The target was a dsDNA nuclease domain-containing protein from Acinetobacter, possibly just one domain of it: MLKDNIKPTAIPYKGYDYQTLFGVSILADWLNFPDKYQKVLFEATDDTADTPQALDDVICVGKDNKYDYYQVKYSPSPEKTENEFTWKWLLSHKTARSRSILKKTYDAYKQIPIDQINSINLVTNKRLARDVEPCFQGTSYLQFDLIPTDIQDEIIKQLGS

The starting design was a 68-residue minibinder: MTLIIKVKIPNSEIEVFVDDDGAVYIDVELKDASYEERQQVLATVIEIIGEIKSDPDLKNKRIEITIN

A model of the two together, with the target as the first chain:
Amino acid sequence: MLKDNIKPTAIPYKGYDYQTLFGVSILADWLNFPDKYQKVLFEATDDTADTPQALDDVICVGKDNKYDYYQVKYSPSPEKTENEFTWKWLLSHKTARSRSILKKTYDAYKQIPIDQINSINLVTNKRLARDVEPCFQGTSYLQFDLIPTDIQDEIIKQLGS
Amino acid sequence: MTLIIKVKIPNSEIEVFVDDDGAVYIDVELKDASYEERQQVLATVIEIIGEIKSDPDLKNKRIEITIN
């Protein structure tokens, strides 16, 4: 007699980092739906079109050869305001030569043949800052047209460079 | 490519291979595994990942997982 599908919470949480726990949820889903993927890569450190840097924490390859790319960003104290998902967090960089999280992600995206992509994902436990949350409108998708104009201009400047 | 781990769970099998120039491969064979057997497979794979990440020869290799 088959029981319910297995769930990530069936595995003890202690002793595993956030990226591994995200990987657990992917594997649990795959074990429940064995035809979903042909393979899953963890910590793919090669900088190729199949495993681009900044989108290589977890990569799922579907049976149709379409790829789901995941970058995982963990916040150890997500309740603190300084650890929220802010425009500064997304767009800041230390020097003119360093790249923001957004720029790194975009550069990685550009390396991938468009017909190979099923999804591009940033996985985080950060809460959305008050001035960021409305730009998602309750979805998991950032809607560019809702972003304040000065932030839009900074995004365009970074991605155009 | 070298086999380093083989685990047999009722109606499932897990094999782990290492490629000197490539990755650590975790190959899972499901054979009509029950809910409890799939739970054991998941727990075993996660334990294997932890062992790989703790091994100085393996910790820097990517991990490639297949489930059939």

The site combined a helical surface of the target, including Val24, Leu27, Ala28, Trp30 and Leu31, with a strand running from Gln38 to Phe42 and neighboring loops. The binder laid its first helix across this surface and paired its fourth strand with the target's strand. All complexes described here were modeled, and every binding outcome is a prediction rather than a measurement.

## Mutant 1: Q39L

Gln39, in the binder's first helix, rested against target Ile6. With leucine there, computed binding stayed about the same. Leu39 made no steady target contact, suggesting that the contact with Ile6 contributed little.

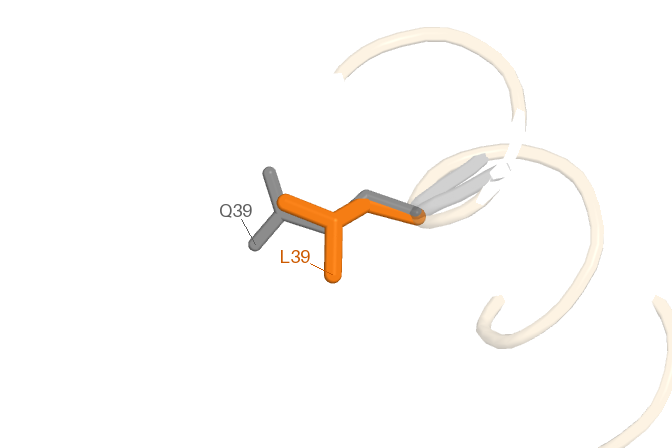
Q39L, with the old binder overlaid on the new pose and no target residue near enough to draw; close-ups show old side chains gray, new ones orange and target residues blue. Dashes in these pictures mark polar contacts in a single prediction; only those that persist from model to model count as bonds in the text.

## Mutant 2: L42Q+N60D

The binder's helical Leu42 nestled among target Ile11, Leu27, Ala28 and Leu31, while its loop residue Asn60 grazed target Thr45. Computed binding went down sharply, and no reliable pose emerged. A polar group in a hydrophobic patch could be responsible, as could the new charge near target Asp46; the two were not separated.

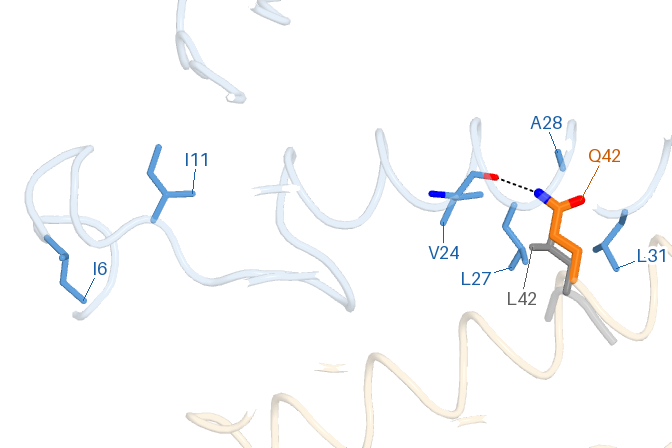
L42Q with target Ile11, Val24, Leu27, Ala28 and Leu31.

## Mutant 3: E36S+L42Q+A43S+R62Q

In the binder's helix, Glu36 had no steady contact, Leu42 occupied the hydrophobic patch and Ala43 brushed target Ile11. Loop residue Arg62 lay against target Ala44 and formed a salt bridge with Asp46. Computed binding hardly moved.

Gln42 hydrogen-bonded to the backbone of target Val24 and still touched Ala28 and Leu31. Gln62 met target Glu43, Ala44 and the Thr45 backbone, while neither serine made steady contact. Glutamine was thus tolerable at 42 in this company, perhaps because its amide found a partner, so it cannot simply be blamed for the previous result.

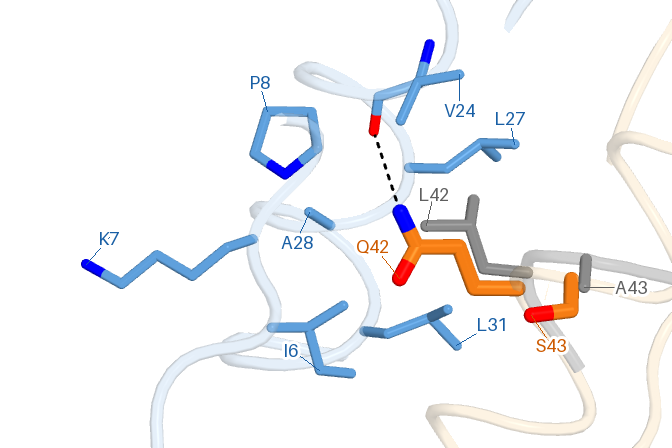
L42Q and A43S with target Ile6, Pro8, Val24, Leu27, Ala28 and Leu31.

## Mutant 4: L42M

Here the binder's Leu42, with its contacts to target Ile11, Leu27, Ala28 and Leu31, was changed alone. Computed binding fell steeply, leaving no trustworthy pose. Methionine is hydrophobic too, but unbranched and more flexible. Shape may matter here, though the contacts do not explain why it fared worse than the glutamine in mutant 3.

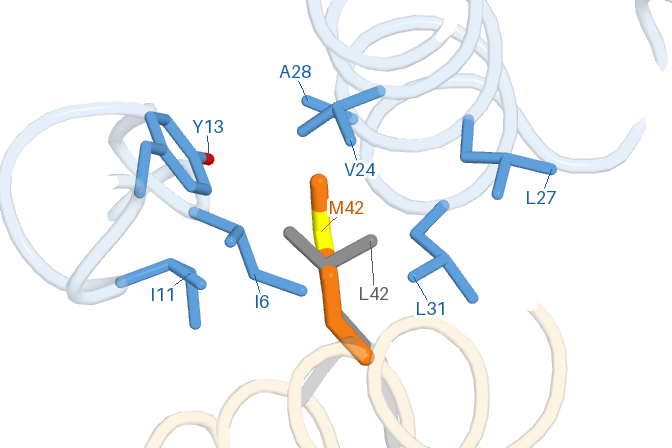
L42M with target Ile11, Tyr13, Val24, Leu27, Ala28 and Leu31.

## Mutant 5: R62A

This mutation shortened the binder arginine that reached target Ala44 and Asp46. Computed binding was essentially unchanged. Ala62 only skimmed target Phe42, Glu43 and Ala44, and binder Glu64 lost its salt bridge to target Lys39. Both ion pairs seemed dispensable, as exposed ones often are.

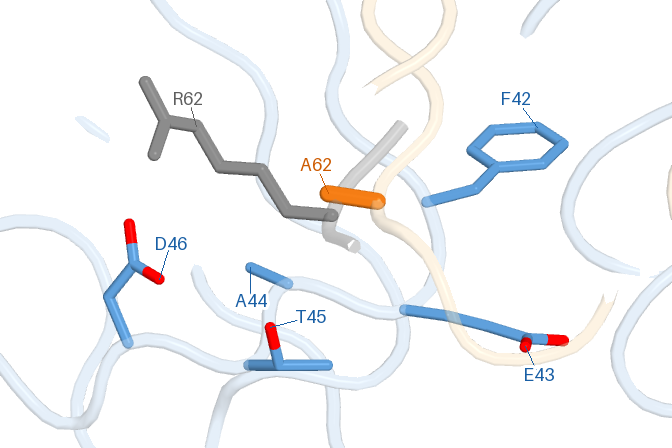
R62A with target residues Phe42 through Asp46.

## Mutant 6: L30F+A33Y+R38H+R62M

On the binder, Leu30 in the third strand touched target Leu31, loop residue Ala33 had no steady partner, helical Arg38 touched target Ile6, and Arg62 reached target Ala44 and Asp46. Computed binding went down.

The pose shifted. Phe30 kept target Leu31, Tyr33 grazed Pro34, His38 met Leu31 and hydrogen-bonded to Asn32, and Met62 lay on Leu41. Binder Ile65 lost target Trp30. The added aromatic bulk may have displaced the binder, but no single mutation could be blamed.

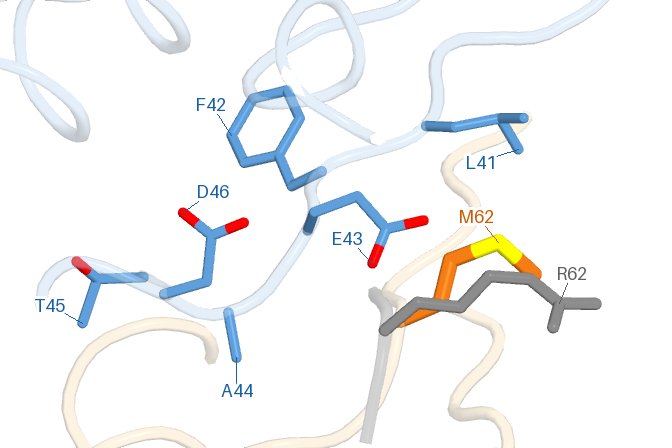
R62M with target residues Leu41 through Asp46.

## Mutant 7: V41W

Val41 sat in the binder's helix against target Leu31. Tryptophan brought computed binding down. The new ring scarcely reached target Leu27, and the binder shifted: its Leu30 and Leu42 left target Leu31, and its Lys53 lost a hydrogen bond to target Thr20. Despite new contacts from binder Arg38 and Ile46, the ring was probably too large for the original fit.

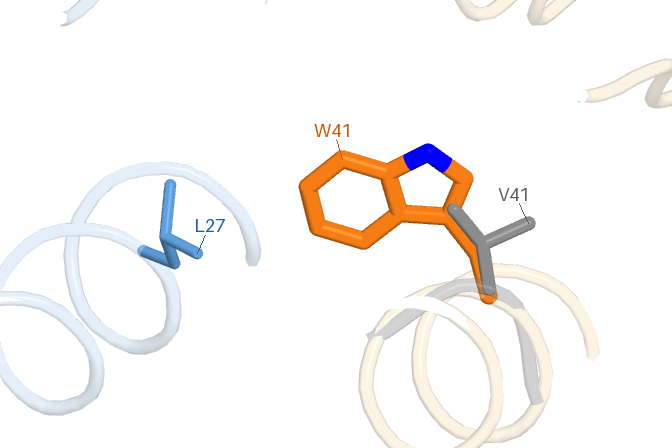
V41W with target Leu27, the old binder overlaid on the new pose.

## Mutant 8: L42F

An aromatic ring replaced the binder leucine lying among target Ile11, Leu27, Ala28 and Leu31. Computed binding dropped. The ring traded target Ile11 for Pro8, and the pose moved, separating binder Leu30 from target Leu31, binder Ile49 from target Phe42, and binder Lys53 from target Thr20. Accommodating the ring apparently cost contacts elsewhere.

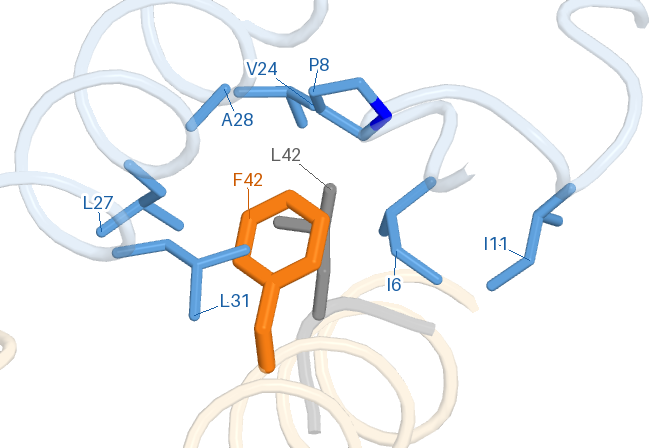
L42F with target Pro8, Ile11, Leu27, Ala28 and Leu31.

## Mutant 9: Q39R

The binder's Gln39, beside target Ile6, became a longer, charged residue. Computed binding held level. Arg39 touched target Ala10 instead, which, together with Q39L, suggested a permissive position.

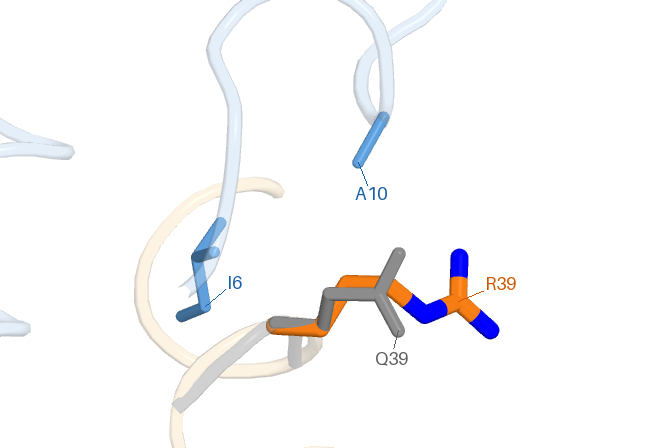
Q39R with target Ile6 and Ala10.

## Mutant 10: R38I+E64F

Binder Arg38 touched target Ile6, while Glu64, on the fourth strand, lay against target Leu41 and paired with Lys39. Computed binding plunged, and the model found no convincing pose. The Glu64 salt bridge had vanished harmlessly in mutants 3 and 5, so its loss alone was an unlikely cause. Either new hydrophobic side chain might have fitted poorly.

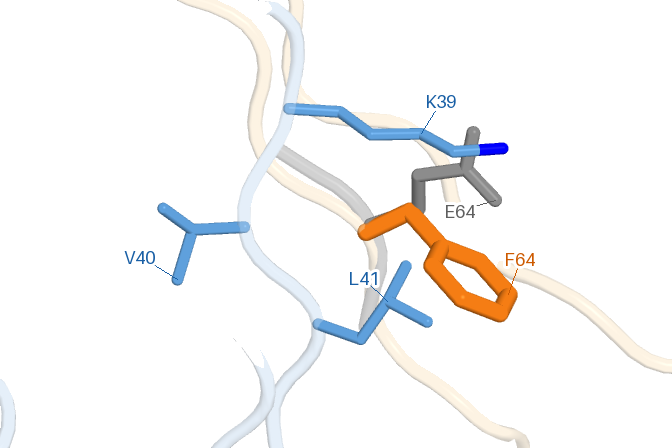
E64F overlaid on the earlier design's pose, with target Lys39, Val40 and Leu41.

## Mutant 11: K53G+I65L

The binder's helical Lys53 hydrogen-bonded to target Thr20 and formed a salt bridge with Glu43. Its Ile65, on the fourth strand, touched target Leu27, Trp30 and Phe42 and bonded backbone to backbone with Val40. Computed binding declined.

Leu65 preserved all those contacts, whereas Gly53 had no steady ones, and binder Arg62 lost target Ala44 and Asp46. Glycine, which also destabilizes helices, was the likelier culprit, though it was not tested alone.

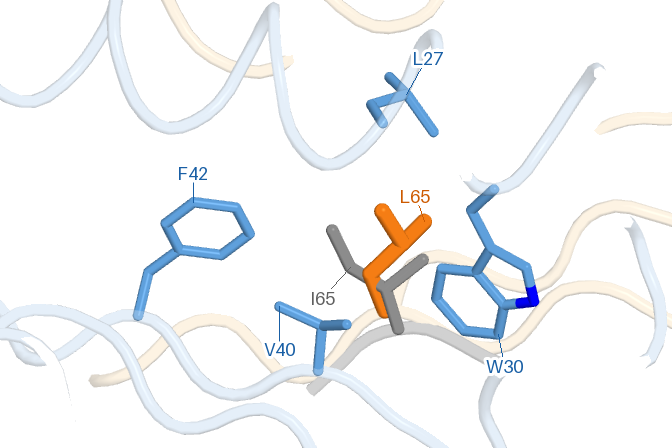
I65L with target Leu27, Trp30, Val40 and Phe42.

## Mutant 12: P10E+D27E

Neither the binder's loop residue Pro10 nor Asp27 in its third strand steadily touched the target. Computed binding showed no real change. Both glutamates also stayed clear of the interface, so the starting sequence remained the best design so far.

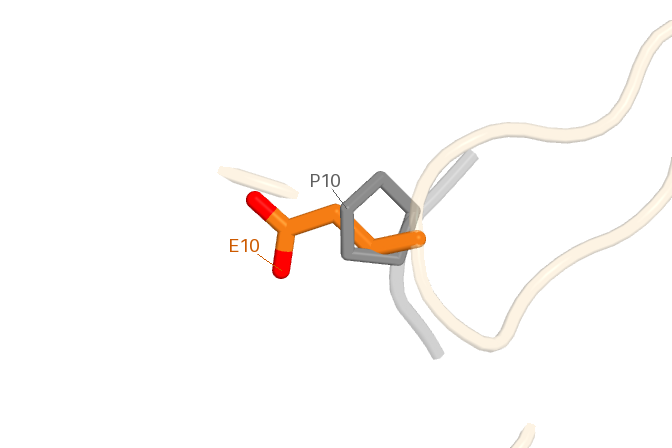
P10E, with no target residue near enough to draw.

## Mutant 13: K53R

This mutation kept the positive charge of binder Lys53, the partner of target Thr20 and Glu43. Computed binding went up, making this the best design so far.

Arg53 gave up the lysine's interactions, hydrogen-bonding to the backbone of target Phe42 and resting on Ala44. Binder Arg62 moved from target Ala44 and Asp46 to Leu41 and Glu43. Arginine's longer reach and multiple hydrogen-bond donors probably helped fasten the helix to the target's strand.

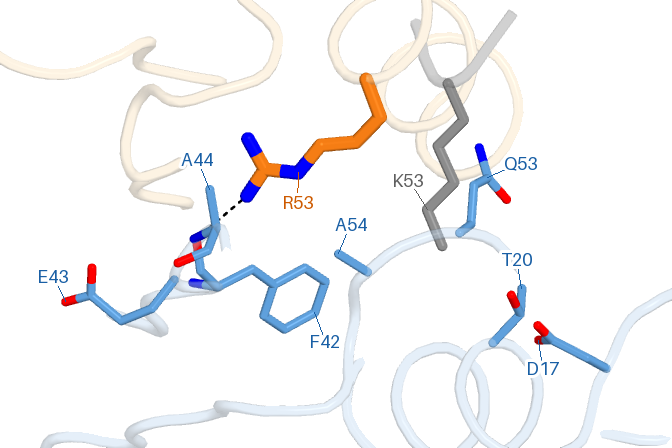
K53R with target Asp17, Thr20, Phe42, Glu43 and Ala44.

## Mutant 14: K61R

With K53R carried forward, the next mutation changed Lys61, a binder loop residue that brushed target Phe42 and Ala44. Computed binding remained much as before. Arg61 made the same glancing contacts and was not kept.

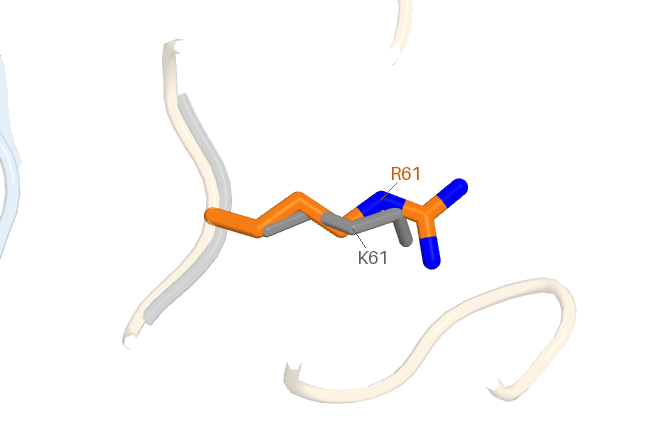
K61R, with the old binder overlaid on the new pose and no target residue near enough to draw.

## Mutant 15: I5G+V45L

Ile5, in the binder's first strand, had no steady target contact, and helical Val45 just reached target Leu27. Computed binding rose, and both mutations joined the best design so far.

Gly5 and Leu45 added no contacts themselves, but binder Tyr35 now packed against target Asp4, and binder Ile46 against target Ile11. The pair may have adjusted how the helix sat, although their separate shares were unknown.

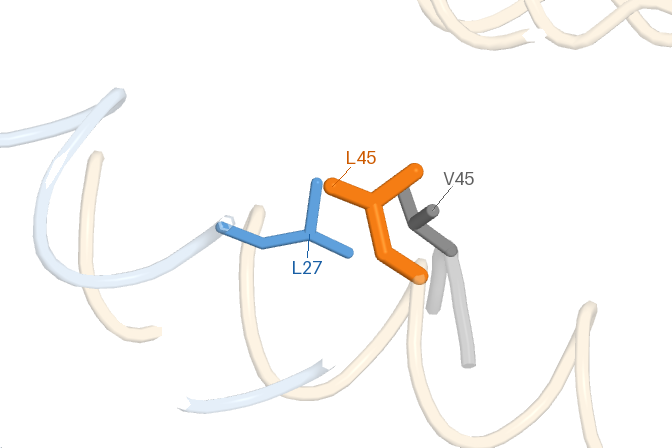
V45L with target Leu27.

## Mutant 16: G5A+I9L+K31F+K61R

The binder's Gly5 and Ile9, in the first strand, and loop residue Lys31 all lacked steady target contacts; Lys61 skimmed target Phe42 and Ala44. Computed binding went up, and all four mutations were carried forward.

The contacts were unchanged and did not explain the gain. K61R alone had been neutral earlier, so an effect of the others on the binder's own fold was plausible.

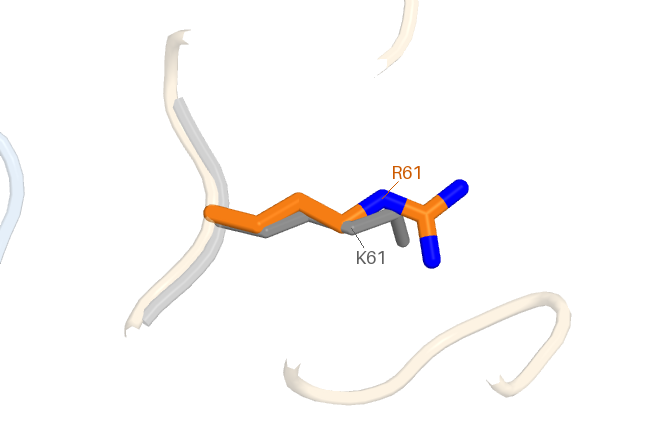
K61R, with no target residue near enough to draw.

## Mutant 17: I63D

Ile63, in the binder's fourth strand, hydrogen-bonded backbone to backbone with target Phe42. Aspartate sent computed binding far down, with no dependable pose. Although the bond used no side chain, aspartate favors strands much less than isoleucine and would bring negative charge near target Glu43. Either could have disrupted the pairing.

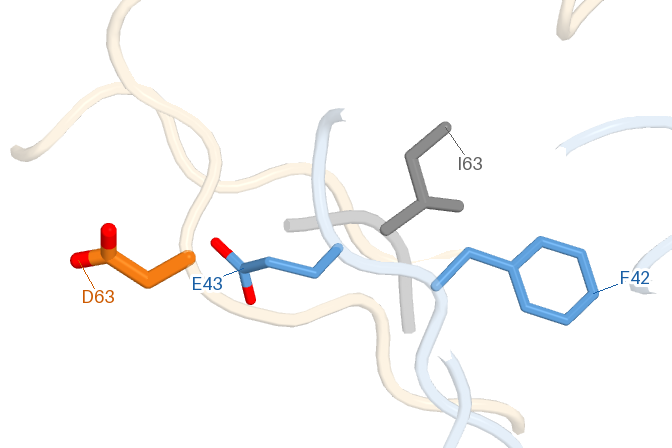
I63D overlaid on the earlier design's pose, with target Phe42 and Glu43.

## Mutant 18: L42F+R53K

Binder Leu42 still sat among target Ile11, Leu27, Ala28 and Leu31, while Arg53 now bonded to the backbone of target Phe42 and Glu43 and touched Ala44. Computed binding went down.

The new ring gained target Val24 but lost Ile11 and Leu27. Lys53 made only a salt bridge to target Glu43, and binder Ile49 lost target Phe42. Both mutations probably contributed, since each residue had been the poorer choice in an earlier single comparison.

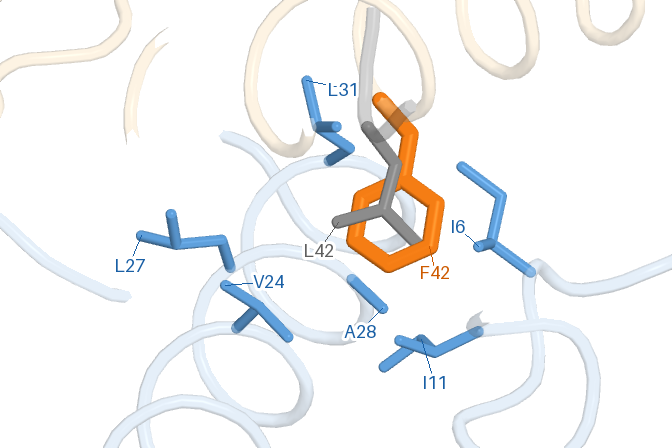
L42F with target Ile11, Val24, Leu27, Ala28 and Leu31.

## The final design

Mutant 16 was the best overall, with far higher computed binding than the start and a confidently modeled interface. It carried I5A+I9L+K31F+V45L+K53R+K61R: MTLIAKVKLPNSEIEVFVDDDGAVYIDVELFDASYEERQQVLATLIEIIGEIRSDPDLKNRRIEITIN

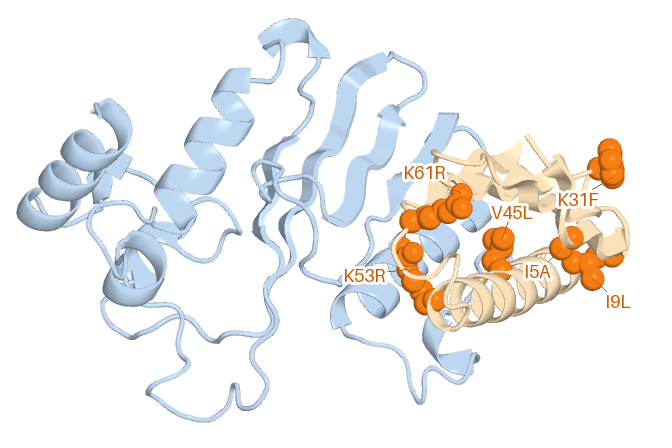
The final complex, with the target pale blue, the binder pale orange and side chains differing from the start as orange spheres.

## What this target wants

The predictions favored a binder helix presenting medium-sized aliphatic side chains: Val41 against target Leu31, Leu42 among target Ile11, Leu27, Ala28 and Leu31, and Ile46 and Ile49 extending the contact to target Tyr16 and Phe42. Binder Tyr35, never varied, covered target Asp4 to Ile6. At binder position 53, arginine reaching the target's backbone was preferred to lysine.

They also favored an intact strand pairing, with binder Ile63 and Ile65 bonded to target Phe42 and Val40, and binder Ile67 covering target Trp30 and Leu31. Binder positions 39, 61 and 62 tolerated substitution, and the salt bridges appeared secondary.

The predictions argued against tryptophan at binder position 41, methionine or phenylalanine at 42, aspartate at 63, and probably glycine at 53. Glutamine at 42 depended on the accompanying mutations. Extra hydrophobic bulk at the interface was no shortcut, while some computed gains came from mutations that scarcely touched the target.